Mutations in a minibinder against an RHS repeat protein

A lone tryptophan sat in a loop at the binding site of the target, an RHS repeat domain-containing protein from Eubacteriales, among strands rich in tyrosine and isoleucine. The binder was a helical miniprotein of 63 residues. Nothing was tested at the bench: all structures and effects on binding were model predictions.

Target sequence: RNDRLRKEISPYGYEPESDDGAGVSYTYDSRGNRIRTTNALGEVVQELSYNLRNQPVIQEDTFGNRTELSYELDGKIKDVRRLGNGNRNHQRTLQQYEYNARGQITGVVDGNQNPISYDVDSWGRITGIGFADGVKEGYEYTPAGQVSRTIDGNGNAVQYRYNSLGKVSERTDQLGF

Starting binder: SDEVEELRRLAPPPDDPEFRRKFRQRLAIAEVMAETGGPSSKRALRAILALIRAILIIFLANS

Structure prediction before any mutation:
């Protein structure tokens, strides 16, 4: 019958599975946070743990890969760390994020400590990418949101035009080729 | 390139219009970079992949 659907709404945390057509089931802690997702085959595909502010701090996938998240005081994610899933001490991969006053990401530092910066226009589009060596690349867009021009770190531009199917139909550099 | 195909294999954007717009803008840069090739294009693709992953992580953490 349909008693498995009722288990998805239980406030007491254990929901072994659902077969409601989507087949995905969820389990919640006593605070209402989703702590487990089970797919239609009965496999646990995600587990989450939370801090006292109900923000997810550890995510584990089907293969036991664990990701740890930390937060700034205002609730934005500060960094993400990949935890080892073996019994060996492990290399952690870090991503750290920087934001502008509007909350848009303007920087990412990857696990090798390589900073990447992003210029963002008032529509939220990426107009530039900056790299650790000082090189910056620029991007311009059509009204439809397609890249119309790229500008490399030396100022060399390539222009793109699109056909009615949205495919690049013409590509020209500064020399017209 | 493998980077462009990875971006395309990312889960479809949710019904959040702002997330969908951000995702498509980043993908547009990646598609152009895949056509030009070369070392600069590869670095830009990796930068866009890193940004898309950050946006997805933040979106999922807030869901």
């Amino acid at each position: 019958r349909n008693d498995r659907l009722r288990k998805e709404i239980s406030p007491y945390g254990y929901e072994p599975e659902s077969d409601d057509g989507a087949g995905v089931s969820y389990t919640y802690d006593s605070r209402g946070n989703r702590i487990r997702t089970t797919n239609a085959l009965g496999e646990v595909v995600q587990e989450l743990s939370y801090n006292l502010r109900n923000q997810p701090v550890i995510q584990e996938d089907t293969f036991g890969n664990r990701t740890e998240l930390s937060y700034e005081l205002d609730g934005k994610i500060k960094d993400v760390r990949r935890l080892g899933n073996g019994n060996r001490n492990h290399q952690r991969t870090l991503q750290q994020y920087e934001y502008n006053a509007r909350g848009q990401i303007t920087g990412v530092v990857d696990g090798n400590q390589n900073p990447i910066s992003y210029d963002v226009d008032s529509w939220g589009r990426i107009t530039g990418i900056g790299f650790a060596d000082g090189v910056k690349e620029g991007y311009e867009y059509t009204p439809a949101g397609q890249v119309s021009r790229t500008i490399d770190g030396n100022g060399n531009a390539v222009q793109y035009r699109y056909n009615s199917l949205g495919k690049v139909s013409e590509r020209t550099d500064q020399l017209g080729f | 390139s493998d980077e462009v195909e990875e971006l395309r294999r990312l889960a479809p954007p949710p019904d959040d219009p702002e997330f969908r717009r951000k995702f498509r803008q980043r993908l547009a840069i990646a598609e152009v970079m895949a056509e030009t090739g070369g070392p600069s294009s590869k670095r830009a693709l990796r930068a866009i992949l890193a940004l898309i992953r950050a946006i997805l992580i933040i979106f999922l953490a807030n869901s």

Binder helix 2 initially lay against target residues G124 to I126, just after that tryptophan, W123, and extended toward Y139 and Y160. Helix 3 ran from target E137 and F131 across Y118 to V80. Each variant was compared with the parent, the best design up to that point. All mutations were in the binder.

The first variant, R43E+I57V, replaced an arginine that lay against target F131 and formed a salt bridge with D133, and an isoleucine that touched target V80. It underperformed the parent in silico by a wide margin, and no reliable binding mode emerged. Placing glutamate near D133 plausibly turned attraction into repulsion, although the shorter valine may have contributed.

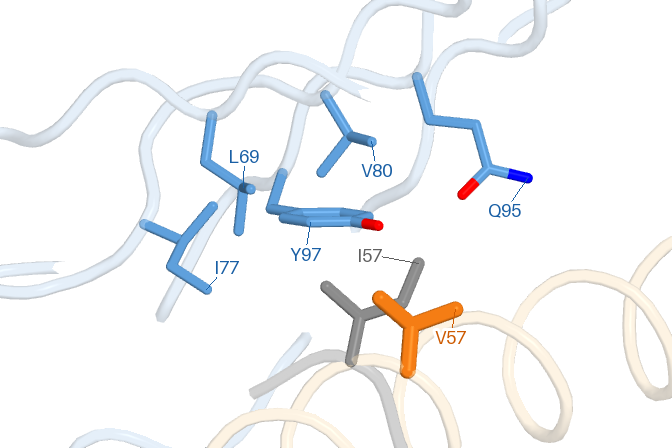
I57V overlaid on the parent's pose, with the old side chain gray, the new one orange, and target residues including V80 and Y97 blue. Each close-up shows one of several predicted models, with close polar atoms joined by dashes; only those that persist from model to model count as bonds in the text.

A61V enlarged a helix 3 alanine that only grazed target P56, L69, Y71 and I77. The variant was level with the parent. Valine rested against P56 and L69, and binder I29 reached target V147, but the added nonpolar contact brought no predicted benefit.

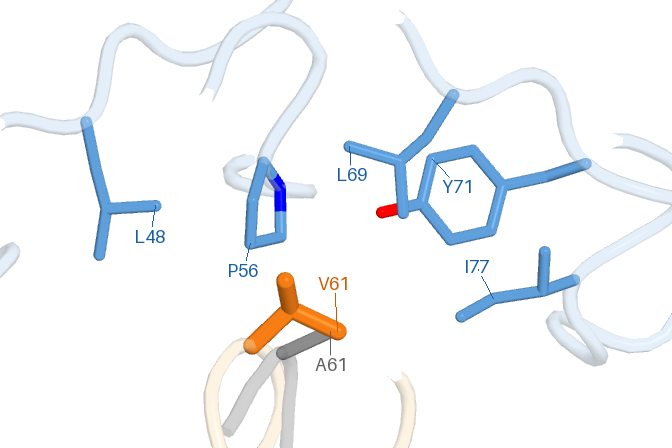
A61V with target P56, L69, Y71 and I77.

In helix 3, S40 donated a hydrogen bond to target E137, and S40A removed its hydroxyl. Performance in silico was essentially unchanged. Alanine kept only faint contact with E137, while binder T36 gained a hydrogen bond to target Y160. The serine's bond was apparently dispensable or compensated.

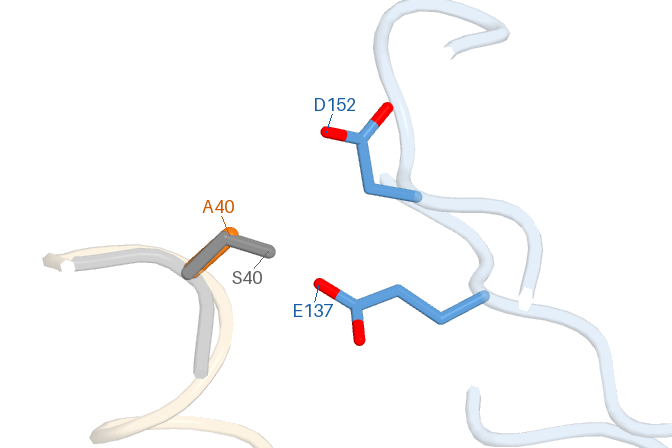
S40A with target E137 and D152.

A50T+I57D altered two helix 3 residues, an alanine that brushed target Y118 and the isoleucine against V80. This variant outperformed in silico and became the parent. T50 contacted target V108, and D57 formed a salt bridge with target R82 and a hydrogen bond with Y97. Binder L60 gained target L48 and P56, and I29 gained V147, while I58 lost I77. A carboxylate probably suited the neighboring arginine and tyrosine hydroxyl better than a hydrocarbon did, but neither mutation was examined alone.

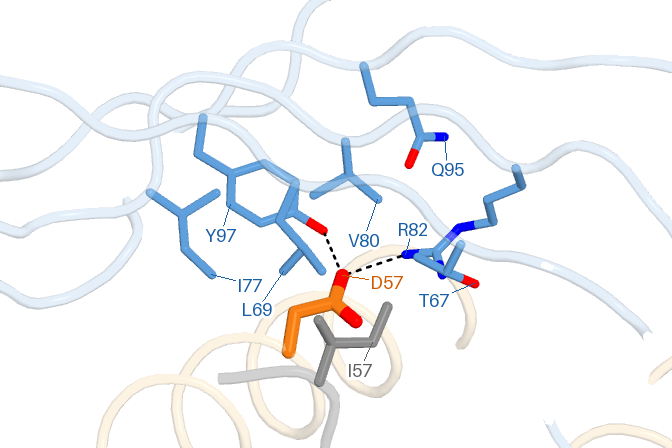
I57D with target V80, R82 and Y97.

E35D+I58A shortened a helix 2 glutamate that skimmed target V168 and a helix 3 isoleucine that rested on target I105. The pair underperformed in silico. D35 had no persistent partner, and A58 merely grazed target I77. Lost hydrophobic contact with I105 was the likelier cause, since E35 had contributed little contact.

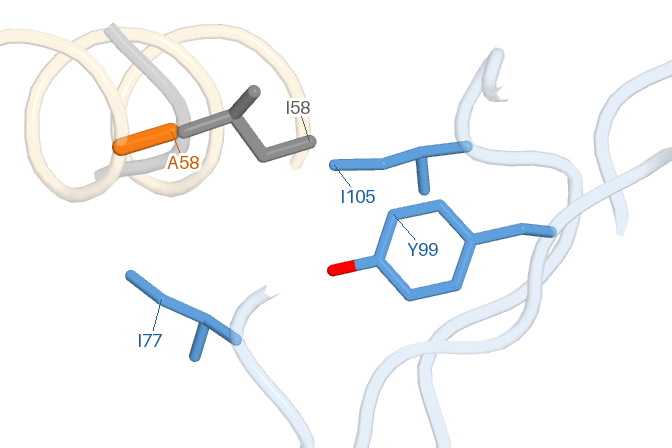
I58A with target I77, Y99 and I105.

Three interface residues changed in R26H+I29V+A47V. R26 had hydrogen bonded to the target's G124 backbone and touched I126, while I29 had contacted I126, Y139, Y141 and V147. A47 had nestled against target I116, I129 and F131, with its backbone hydrogen bonded to Y118. The variant underperformed severely, and the model could not place it with confidence. Branched valine may have been too bulky where helix 3 approached the target so closely, though the helix 2 mutations could not be excluded.

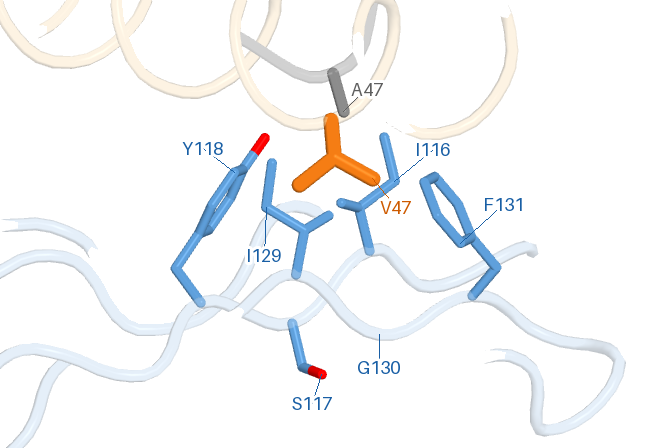
A47V overlaid on the parent's pose, with target I116, Y118, I129 and F131.

R53N+A54I replaced a helix 3 arginine lying against the like-charged target R82 and an alanine touching target Y97. In silico, it underperformed the parent. N53 largely withdrew from R82, and I54 touched Y97, I105 and V108, but binder I29 lost target Y139 and M33 lost T150. Extra bulk at position 54 may have disturbed the seating of helix 2, outweighing any relief of charge repulsion.

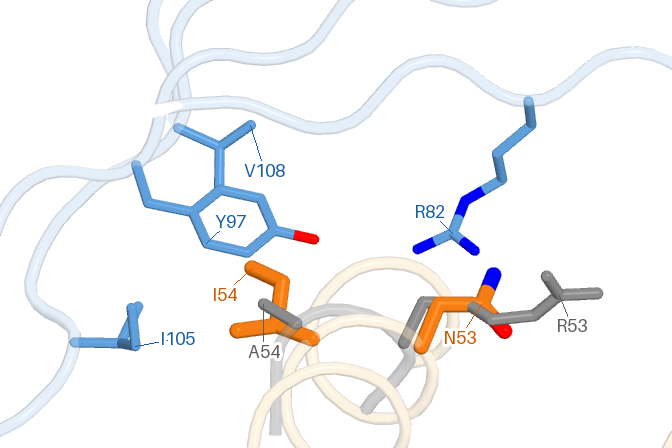
A54I and R53N with target R82, Y97, I105 and V108.

R26S by itself shortened the arginine that engaged the target's G124 backbone and I126. The result was comparable to the parent. Serine retained only a glancing contact with I126, suggesting that the arginine's interactions added little to predicted binding.

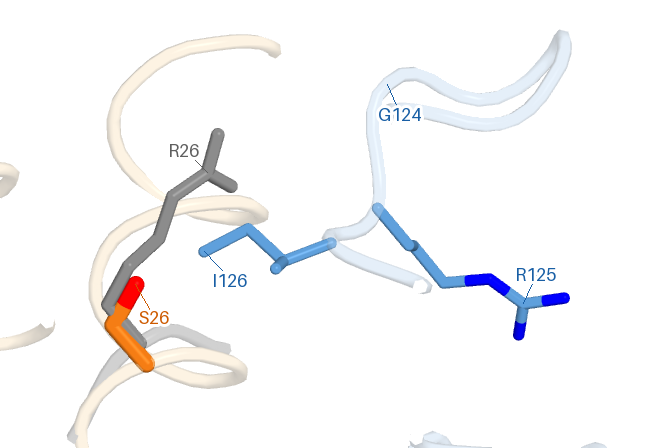
R26S with target G124, R125 and I126.

R26F+A47L+R53T changed the same arginine, the alanine against target I116, I129 and F131, and the arginine beside target R82. Underperformance in silico was pronounced, with no dependable pose. Crowding by leucine at position 47 would fit the earlier valine result, although the accompanying mutations again prevented firm attribution.

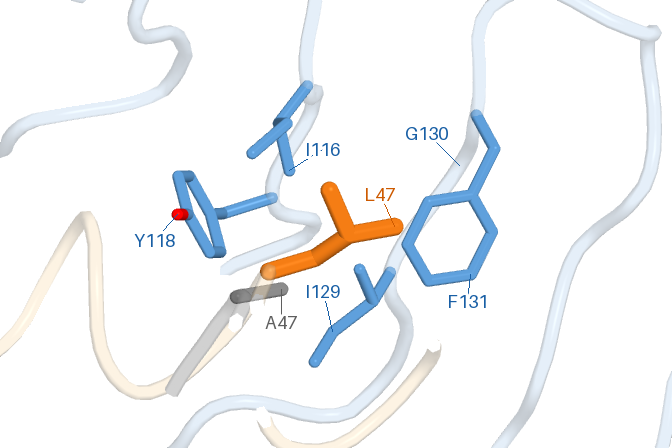
A47L overlaid on the parent's pose, with target I116, Y118, I129 and F131.

R43Q+D57A+L60W removed the charges paired with target D133 and R82, and enlarged a helix 3 leucine that contacted target L48, P56 and Q59. It underperformed the parent markedly. The binder shifted: Q43 kept F131 without the salt bridge, A57 lost R82 and Y97 and only brushed I77, and W60 found no stable contact. New contacts from binder T36 to target Y160 and from I58 to I77 did not compensate. The lost salt bridges and a poorly fitting tryptophan could each have been responsible.

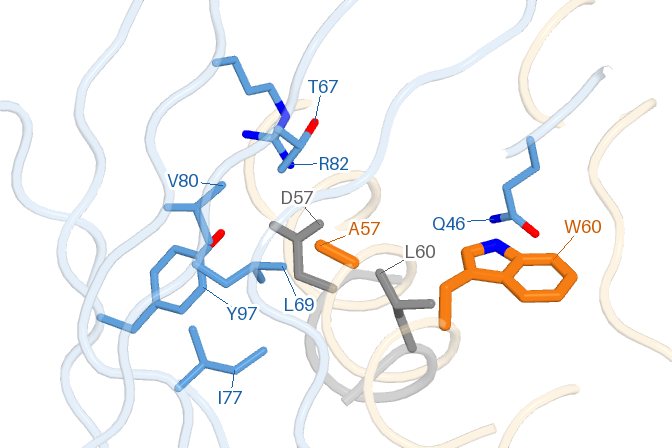
L60W and D57A with target Q46, L69, R82 and Y97.

R43G+A47F exchanged the arginine at target F131 and D133 for glycine, and the closely enclosed alanine one turn along for phenylalanine. This combination also underperformed heavily in silico, and its placement was uncertain. Glycine could not form the salt bridge and tends to destabilize helices, while an aromatic ring probably lacked room against I116, I129 and F131.

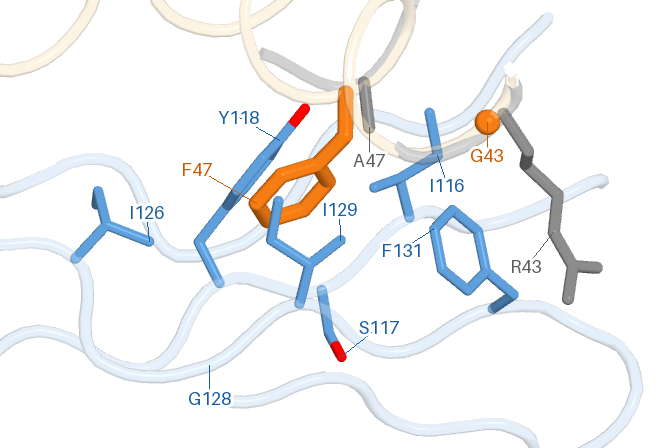
A47F and R43G overlaid on the parent's pose, with target I116, Y118, I129 and F131.

R26G+V32A trimmed two helix 2 residues, the arginine at target G124 and I126 and a valine against target V147 and Y160. The variant neither outperformed nor underperformed appreciably. G26 made no lasting contact, and binder M33 lost target T150, but A32 kept both of valine's partners and added a backbone hydrogen bond to Y160. A methyl group thus seemed sufficient at position 32.

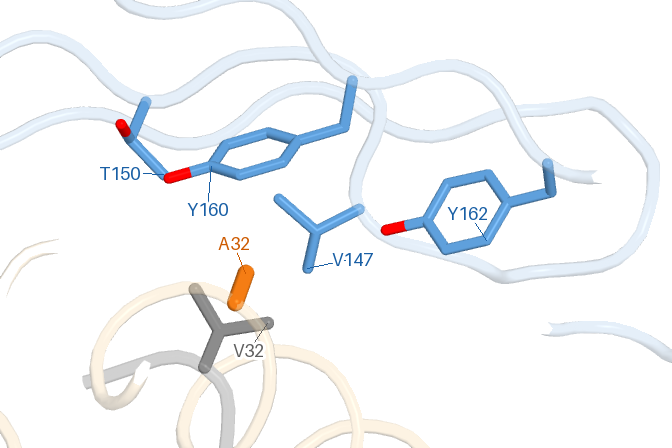
V32A with target V147, T150, Y160 and Y162.

A54N introduced an amide in place of the alanine against target Y97. This single mutation underperformed in silico. Asparagine touched Y97 and I105, while binder M33 again lost target T150. Since both polar asparagine and nonpolar isoleucine appeared in underperforming variants, size was a more likely constraint than polarity.

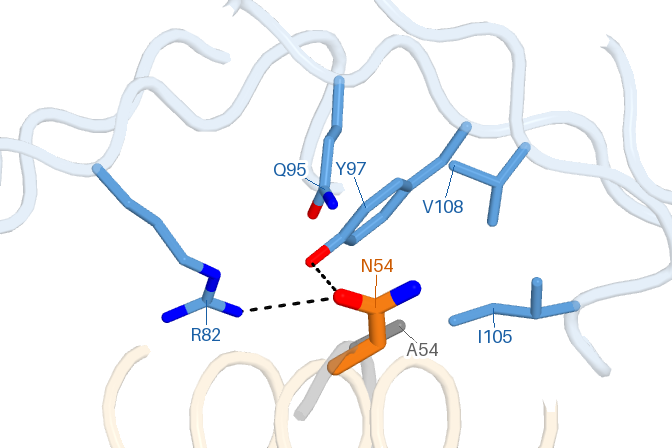
A54N with target Y97, I105 and V108.

K22Q neutralized a helix 2 lysine that had no consistent contact with the target. It outperformed the parent in silico and was carried forward. Glutamine likewise stayed clear of the target. Binder T36 gained a hydrogen bond to target Y160, but that bond had also appeared with S40A without benefit, so the contacts did not explain the improvement.

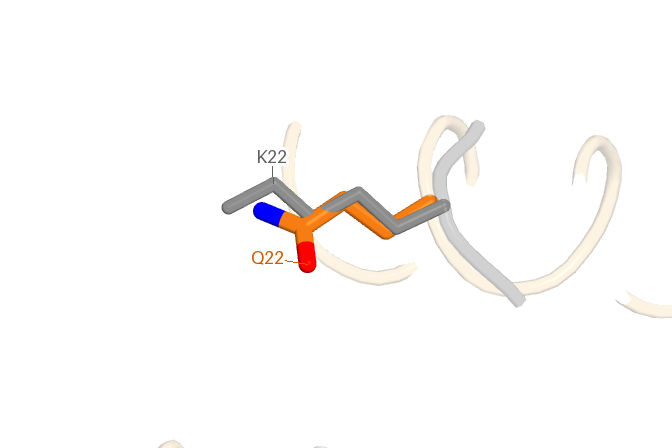
K22Q, with no target residue near enough to be drawn.

T36E+S40R+F59N replaced that helix 2 threonine bonded to target Y160, the serine bonded to target E137, and a helix 3 phenylalanine without a steady partner. The variant outperformed in silico and became the new parent. E36 kept the hydrogen bond, lay along target Y160 and R171, and formed a salt bridge with R171. R40 formed another with target D152, N59 remained free, and binder R53 moved away from the like-charged R82. Better charge complementarity was a plausible reason, although no mutation could be credited individually.

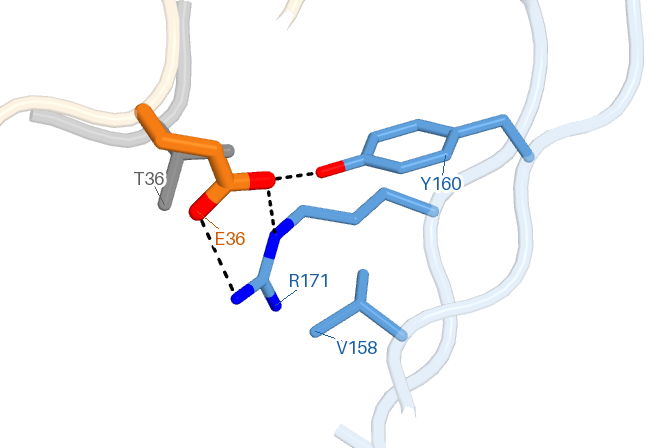
T36E with target V158, Y160 and R171.

L27V+I29L+I48V made conservative changes to a leucine without regular target contact, the isoleucine on target I126 and Y139, and a helix 3 isoleucine on target I129. The set underperformed in silico. V27 remained free and L29 kept both partners, but V48 touched Y118 instead of I129, and the pose moved. Binder R40 swapped target D152 for F131 and D133, and R21 gained W123, while M33 lost T150 and E36 no longer lay against R171. Small changes in hydrophobic shape may have unsettled both helices.

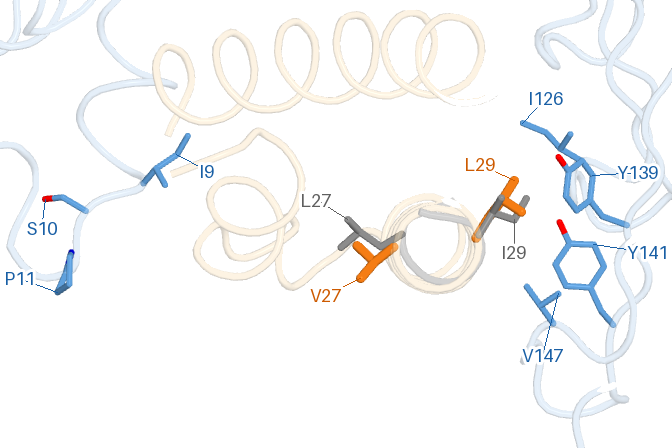
I29L and L27V with target I126, Y139, Y141 and V147.

The best design overall was K22Q+T36E+S40R+A50T+I57D+F59N. It far outperformed the starting binder in silico and had a confidently predicted interface, which included a hydrogen bond from binder R21 to the backbone of target W123.

Final binder: SDEVEELRRLAPPPDDPEFRRQFRQRLAIAEVMAEEGGPRSKRALRAILTLIRAILDINLANS

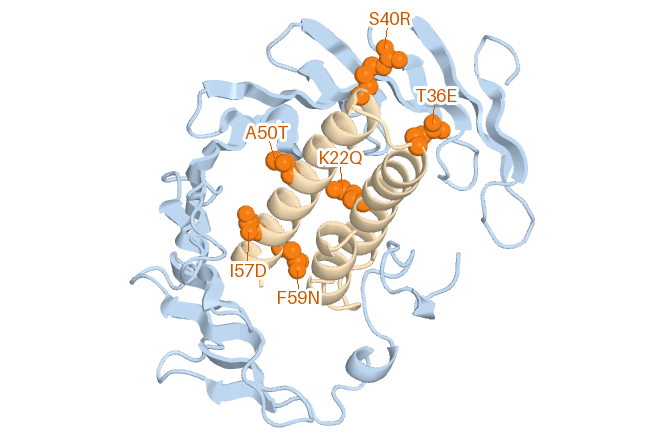
The final complex, with the target pale blue, the binder pale orange, and side chains differing from the start as orange spheres.

The predictions favored a closely fitted nonpolar center flanked by complementary charges. Alanine was preferred at binder position 54, against target Y97, and probably at 47, against I116, I129 and F131. The best design retained larger hydrophobic residues at I29 and M33 near target Y139, I48 on I129, L51 and I58 on I105, and L60 on L48 and P56, with T50 meeting V108. Around them, the model favored arginine at 43 and 40 opposite target D133 and D152, and acidic residues at 57 and 36 opposite target R82 and R171, although this evidence came from combined mutations. Glutamine was preferred to lysine at 22 for unclear reasons, while positions 26, 32 and 61 tolerated some change without gain. The predictions argued against enlarging A47 or A54, removing the charge of R43, and shortening or reshaping the central isoleucines.